Interviewer: The target is DELTA-sagatoxin-Srs1a from Euacanthomorphacea, or possibly one domain of it.

Target sequence: MASNLAVDAALTVGTEVAGLIPTHRQCSVLMTNKCSNYSLCNLSLHSDSGSCTEPLPLTIDPSKTGNALFTKTPNTARGAVGVFTYNLLNQSTNASTEKIAVMFSVPYDYNLYSNWFAVGIFDKSVLCDRDLYYRMYNNTGTFDRKKAGQNIEYKKDNVTITAMMTDTFQPVLQVEVKDN

Starting minibinder: MTDQEIAEDLGQRARAERAAIERHYNVVAEIRETLRTITLSDGRVVLELNAEIEWEGPSGPSRLTRVFEEELN

Structure prediction before any mutation:
Amino acid sequence: MASNLAVDAALTVGTEVAGLIPTHRQCSVLMTNKCSNYSLCNLSLHSDSGSCTEPLPLTIDPSKTGNALFTKTPNTARGAVGVFTYNLLNQSTNASTEKIAVMFSVPYDYNLYSNWFAVGIFDKSVLCDRDLYYRMYNNTGTFDRKKAGQNIEYKKDNVTITAMMTDTFQPVLQVEVKDN
Amino acid sequence: MTDQEIAEDLGQRARAERAAIERHYNVVAEIRETLRTITLSDGRVVLELNAEIEWEGPSGPSRLTRVFEEELN
Repeated sequence: MASNLAVDAALTVGTEVAGLIPTHRQCSVLMTNKCSNYSLCNLSLHSDSGSCTEPLPLTIDPSKTGNALFTKTPNTARGAVGVFTYNLLNQSTNASTEKIAVMFSVPYDYNLYSNWFAVGIFDKSVLCDRDLYYRMYNNTGTFDRKKAGQNIEYKKDNVTITAMMTDTFQPVLQVEVKDN
Repeated sequence: MTDQEIAEDLGQRARAERAAIERHYNVVAEIRETLRTITLSDGRVVLELNAEIEWEGPSGPSRLTRVFEEELN
């Protein structure tokens, strides 16, 4: 495991210097809570492939930002992919009935696949698992999905989620949540 | 490596992940491991371990699920 991180890093540096396509995949996530009345709490995460080398915080309070780094699992043909959820906790009432879901997919093989991301709102009882990832990647529902390089603005009930993912082999996914 | 040795390696990685989560978040977590064999479309065979790591959060359970895999010969 650890021996392949140095090789992956070297290949990435070599690609940047030589202009070659890097083999190291990662997704950097910036999650900002711009709500006045909601905390983002009870983090859950499912990663089908890759690892999380900088984990998201369990709670993101109003005006705070959480950061994460998801990296490709060495020696696999899979990218850095996953889905995470935060429960929406109303700070005035302590009610929590819904969760925000964020899906990201940074594939290894760009000849077959592209970078995708999705954001949405689900009932709190929906598990953050492989099925949720699959639904957000393949189906339709209470979420929007787009290729990297585009913006999502998803409004439902009391919050609006805006998201953008850069279209590189090491994208940055920025997600902001605000009250309506 | 034998299939059993691969499975043991995957399990060790999963339990190390639980320990890292426990240290990072200062929680006590349970882990559930599910192992399966997957044949890919090109005929390669992969041993997959799904690790579910779960603990109680302030608004119900929090859960991290990770997939570890290694190709079989």

Where is the site?

Designer: Along the target's Ser44 to Asp48 strand and nearby loops. The binder's third strand pairs with that strand, its helix lays Tyr25 against target Pro57 and Leu58, and its Glu48 and Glu69 form salt bridges with target Arg130 and Arg78, respectively. All structures and binding outcomes here are computed predictions, not measurements.

Interviewer: What happens with the binder substitutions Tyr25 to Met, Ser62 to Gln, Arg63 to Phe and Thr65 to Val?

Designer: By the model, this variant is far less likely to bind than the start, our reference until something beats it. All four original residues hydrogen-bond to the target, but without a reliable pose the damage cannot be traced.

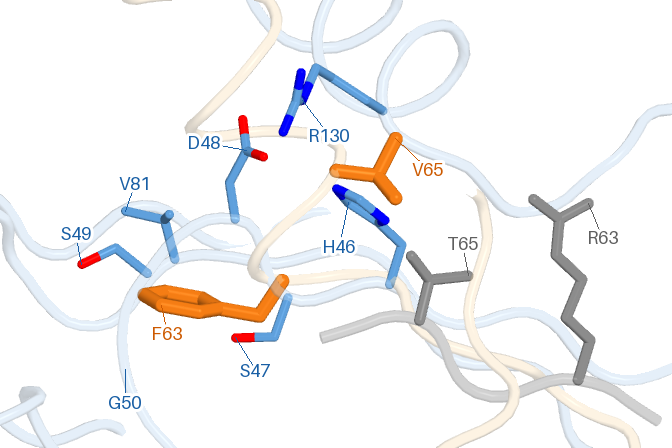
Arg63 to Phe and Thr65 to Val on the earlier pose, old side chains gray and new orange, with target His46 to Gly50 in blue. Here and below, any dashes link polar atoms that lie close in one sampled model; the description keeps to bonds found in a majority of the models.

Interviewer: And Asp9 to Asn, Tyr25 to Leu, Ser62 to Val and Glu69 to Phe?

Designer: Less likely to bind, the model says. Its placement is uncertain, though phenylalanine cannot keep the salt bridge to target Arg78.

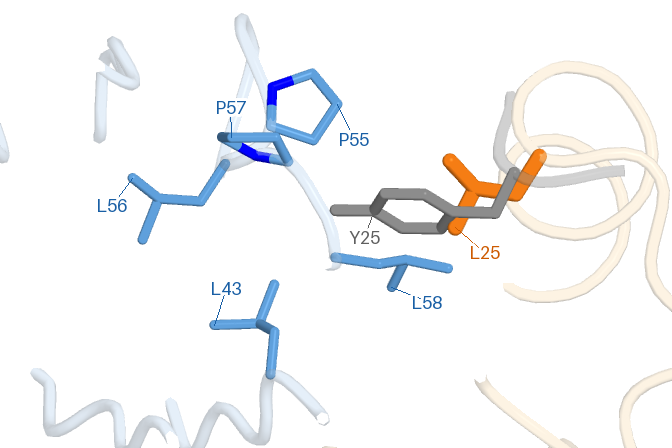
Tyr25 to Leu on the earlier pose, beside target Pro55 to Leu58.

Interviewer: What about Tyr25 to Phe, Asn50 to Asp, Arg63 to Lys and Leu64 to Tyr?

Designer: Binding is again predicted to be less likely. No dependable pose emerges, but losing the Tyr25 hydroxyl may cost the binder its hydrogen bond to target Leu56's backbone.

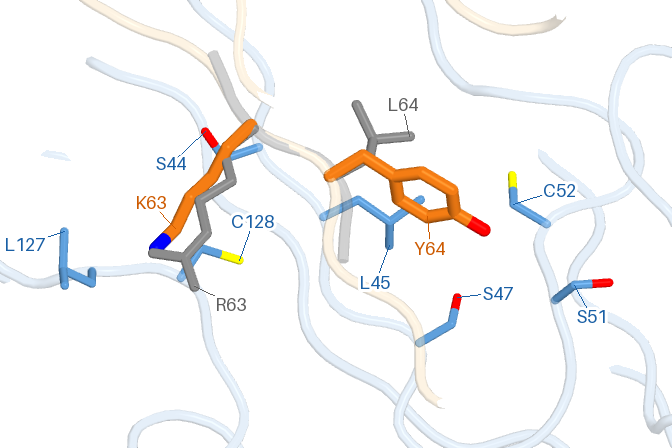
Arg63 to Lys and Leu64 to Tyr near target Ser44, Leu45 and Cys128.

Interviewer: His24 to Ile in the helix, with Arg66 to His in the third strand?

Designer: About as likely to bind, by the model, so the reference stays. The replacements do similar jobs: isoleucine still rests on target Pro55, and histidine still hydrogen-bonds to target Gly50's backbone.

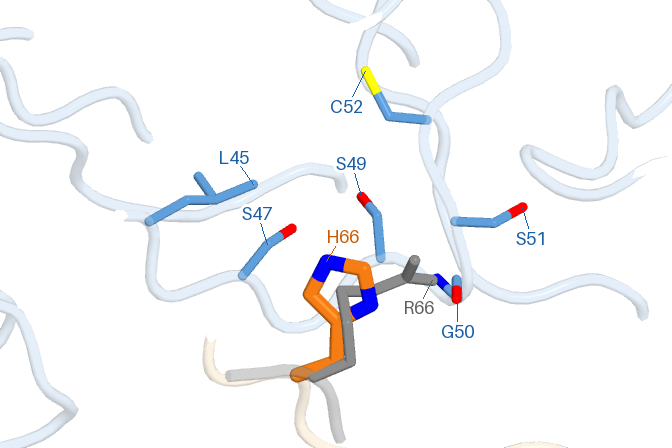
Arg66 to His beside target Ser49, Gly50 and Ser51.

Interviewer: Arg36 to Glu and Gly60 to Tyr?

Designer: The model finds binding far less likely and cannot settle on a pose. Glutamate should relieve repulsion from target Arg130, but tyrosine may strain the binder loop whose backbone bonds to target Asn42.

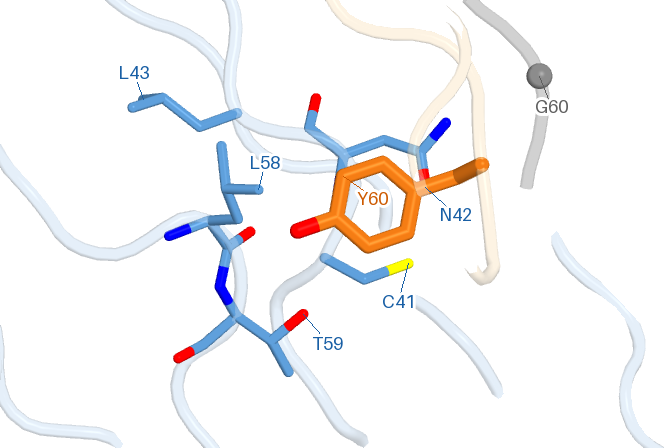
Gly60 to Tyr on the earlier pose, near target Cys41 and Asn42.

Interviewer: Tyr25 to Met, Pro58 to Thr, Ser59 to Leu and Arg66 to Leu?

Designer: Much less likely to bind, as modelled. The old residues touch target Leu56, Asn42 and Gly50, among others; the new arrangement is too uncertain to interpret.

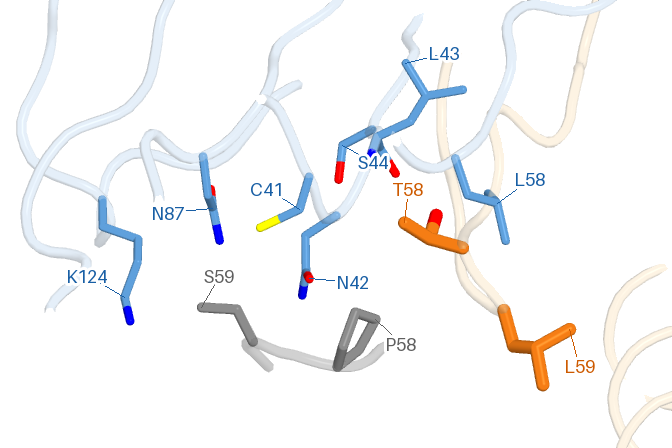
Ser59 to Leu and Pro58 to Thr on the earlier pose, near target Asn42 and Leu58.

Interviewer: Ser59 to Gly in the loop, with Leu64 to Phe in the third strand?

Designer: This variant is far more likely to bind, by the model, and becomes the reference. Where leucine met only target Leu45, the broader ring covers Leu43 through Leu45. Glycine merely grazes target Asn42, the pose shifts, and binder Thr65 now hydrogen-bonds to target His46. Better hydrophobic packing is a plausible cause, though neither substitution appears alone.

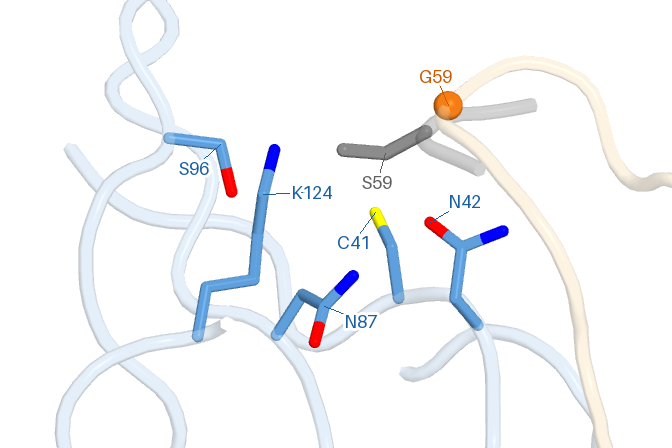
Ser59 to Gly near target Asn42, Asn87 and Lys124.

Interviewer: From there, Tyr25 to Phe and Glu69 to Tyr?

Designer: The predicted likelihood of binding falls sharply. The hydrogen bond to target Leu56 and the salt bridge to target Arg78 both go. The new tyrosine reaches target Val7, Leu11 and Arg130, apparently without compensating.

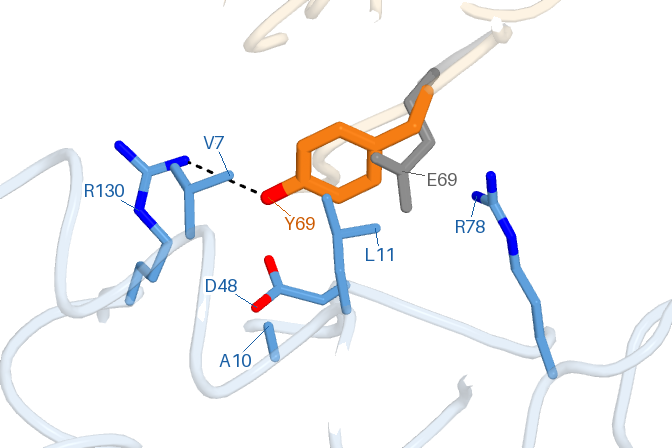
Glu69 to Tyr near target Val7, Leu11, Arg78 and Arg130, with the old binder laid onto the new pose.

Interviewer: Tyr25 to Trp, with Glu48 to Gln in the second strand?

Designer: Far less likely to bind, according to the model. Tryptophan lies against target Pro55 and Leu58 but lacks the Leu56 bond, while neutral glutamine gives up the salt bridge to target Arg130. Either loss could matter.

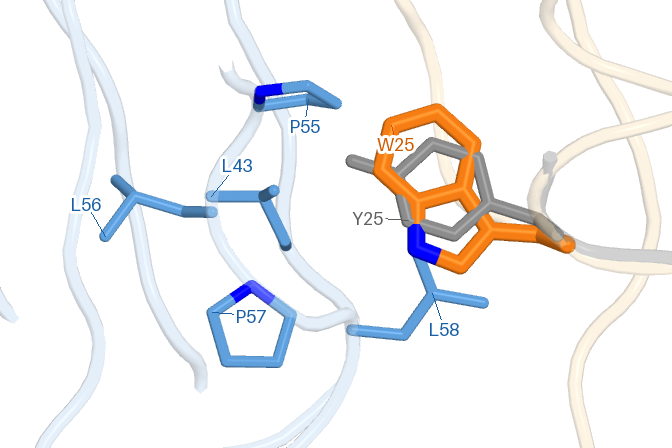
Tyr25 to Trp beside target Pro55 to Leu58.

Interviewer: His24 to Trp, Ser62 to Phe, Phe64 to Ile and Arg66 to Gln?

Designer: The model makes this one much less likely to bind. Removing the ring that covers target Leu43 and Leu45 may contribute, but there is no trustworthy pose to check.

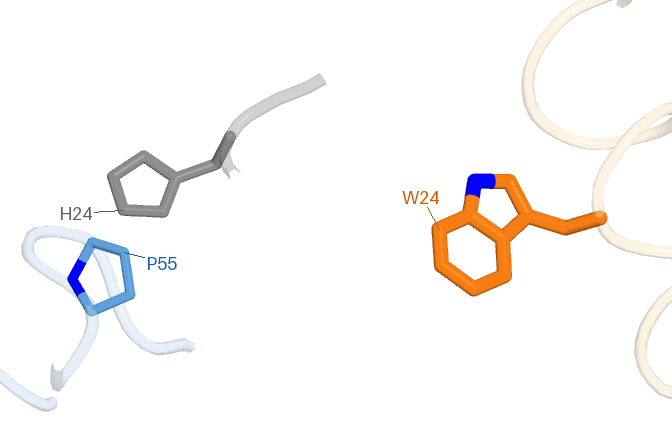
His24 to Trp on the earlier pose, beside target Pro55.

Interviewer: His24 to Phe, Glu48 to Tyr, Gly60 to Tyr and Phe64 to Gln?

Designer: Binding comes out far less likely in the prediction. The geometry is unresolved, though losing both the charge facing target Arg130 and the hydrophobic partner of target Leu45 could hurt.

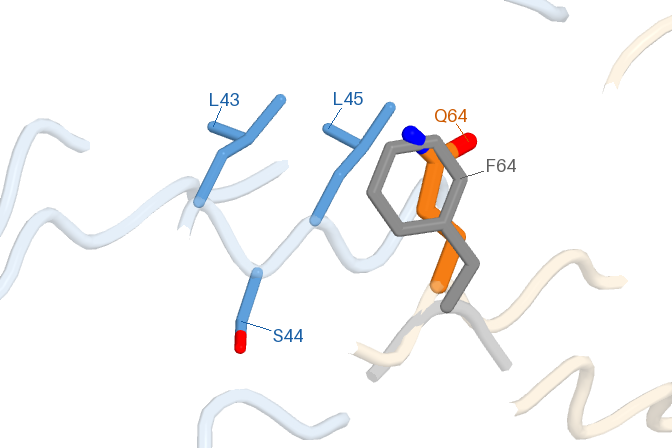
Phe64 to Gln beside target Leu43, Ser44 and Leu45.

Interviewer: Tyr25 to Ile, Ser62 to Pro, Arg63 to Lys and Glu69 to Asp?

Designer: By the model, far less likely to bind, with no firm placement. Proline may disrupt the pairing strand, and the shorter aspartate may struggle to reach target Arg78.

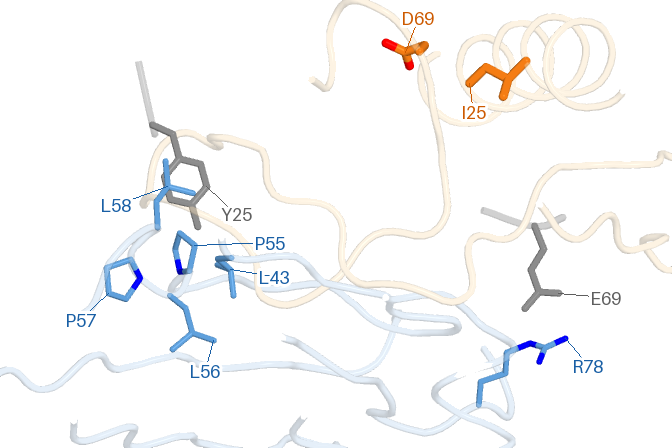
Tyr25 to Ile and Glu69 to Asp on the earlier pose, with target Pro55 to Leu58 and Arg78.

Interviewer: Trp55 to Phe in the second strand, with Arg66 to Asp?

Designer: The model rates it more likely to bind, and both substitutions carry forward. The smaller ring still touches target Leu58. Aspartate hydrogen-bonds to target Ser47 and the Ser49 backbone instead of Gly50, and binder Val67 gains backbone pairing with target Ser49. A short hydrogen-bond acceptor may suit this serine-rich stretch, though the credit cannot be divided.

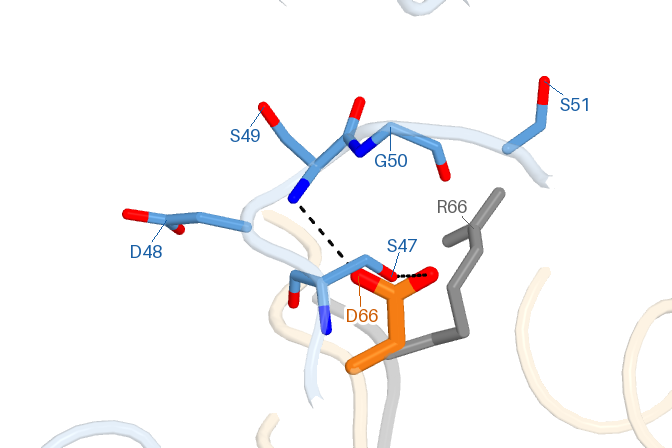
Arg66 to Asp beside target Ser47 to Ser51.

Interviewer: Arg36 to Leu, Pro58 to Ala, Pro61 to Ser and Ser62 to Asp?

Designer: That is predicted to be far less likely to bind. The new aspartate adds contact with target Asn42 and Leu58, but binder Asp66 and Val67 lose their bonds to target Ser49. Removing the prolines may also loosen the binder's hairpin.

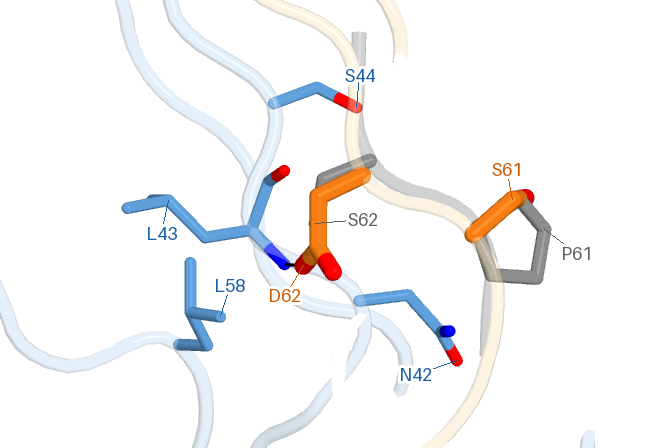
Ser62 to Asp and Pro61 to Ser near target Asn42, Leu43 and Leu58.

Interviewer: Arg13 to Glu and Gly59 to Asn?

Designer: The modelled likelihood of binding is essentially unchanged, so neither is kept. Binder position 13, in the helix, has no lasting target contact. Asparagine adds packing on target Cys41 and a hydrogen bond to target Thr59, without evident net benefit.

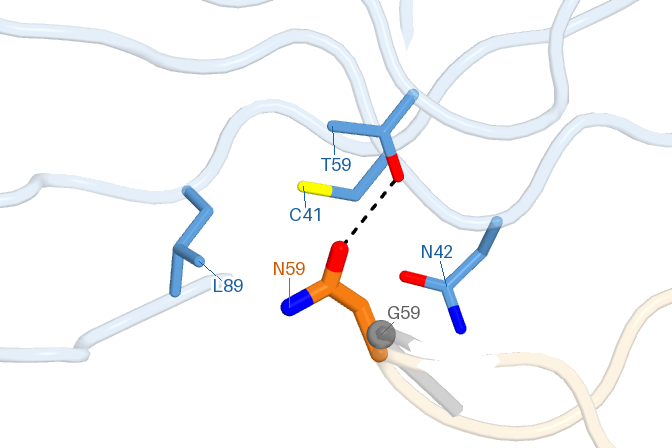
Gly59 to Asn near target Cys41, Asn42, Thr59 and Leu89.

Interviewer: Phe64 to Thr and Asp66 to Arg?

Designer: Binding becomes much less likely in the model. Threonine reaches target Leu45 but not Leu43, arginine returns to target Gly50, and binder Val67 pairs with target Ser47 instead of Ser49. The strand's contacts largely revert to those of the start, which may explain the drop.

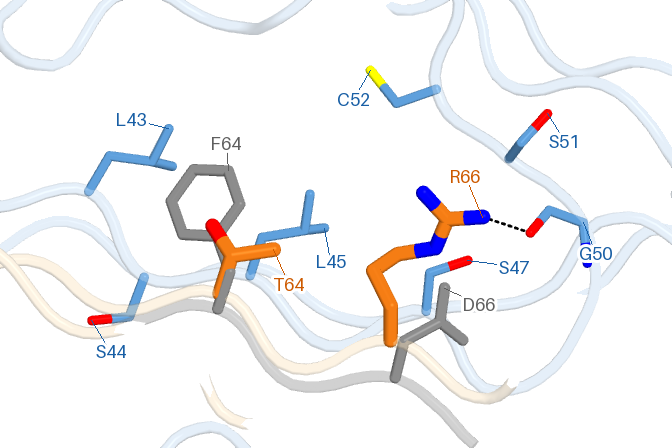
Asp66 to Arg and Phe64 to Thr near target Leu43, Leu45, Ser47 and Gly50.

Interviewer: Glu33 to Gln, Ile38 to Val, Val46 to Leu and Gly59 to Asn?

Designer: More likely to bind, by the model, making it the new reference. The first three lie in the first and second strands without steady target contact. Asparagine again reaches target Cys41 and Thr59, binder Phe68 gains contact with target Gly50, and binder Glu69 loses a salt bridge to target Arg130. Since the same asparagine brought no gain alongside Arg13 to Glu, the contacts do not clearly explain this result.

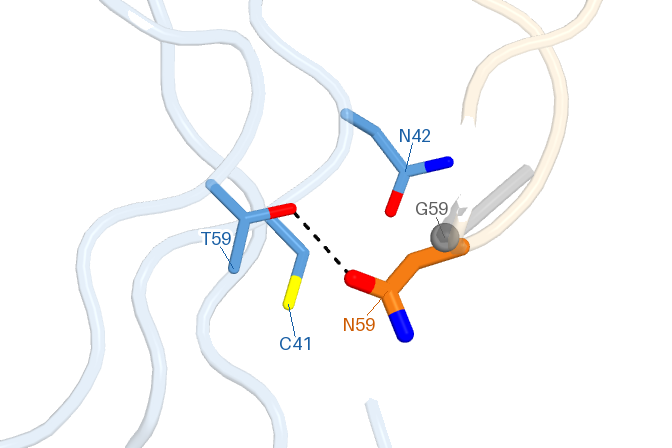
Gly59 to Asn beside target Cys41, Asn42 and Thr59.

Interviewer: Which design is best overall?

Designer: That last variant, which the model finds far more likely to bind than the start. It carries Gln33, Val38, Leu46, Phe55, Asn59, Phe64 and Asp66.

Final sequence: MTDQEIAEDLGQRARAERAAIERHYNVVAEIRQTLRTVTLSDGRVLLELNAEIEFEGPNGPSRFTDVFEEELN

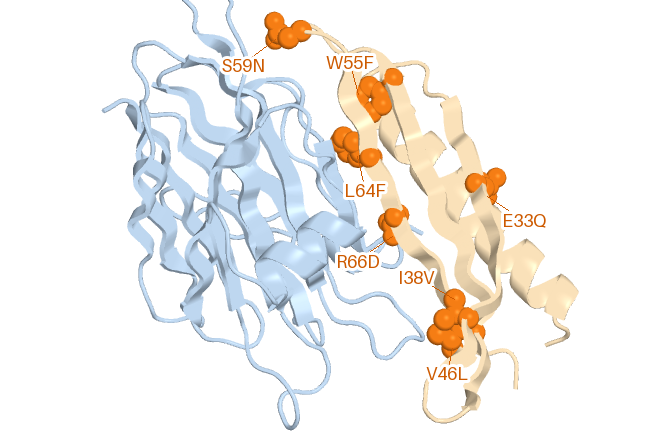
The final complex, target pale blue and binder pale orange, with side chains that differ from the start as orange spheres.

Interviewer: What does this target want from a binder?

Designer: The predictions favor a strand whose backbone, at binder positions 63, 65 and 67, pairs with target Leu45, Ser47 and Ser49. On that strand they favor phenylalanine at 64, over target Leu43 and Leu45, and a short acceptor, aspartate, at 66, beside target Ser47 and Ser49.

Around it, the preferred binder keeps Tyr25, with a ring for the target's Pro55 to Leu58 loop and a hydroxyl for its backbone. It also keeps an aromatic residue at 55 against target Leu58, and glutamates at 48 and 69 facing target Arg130 and Arg78. Its own loop accepts glycine or asparagine at 59.

The predictions disfavor variants that replace binder Tyr25, Ser62 or either glutamate, put tyrosine at 60, or put a polar residue at 64. Every variant combines substitutions, so these preferences for individual positions remain inferences.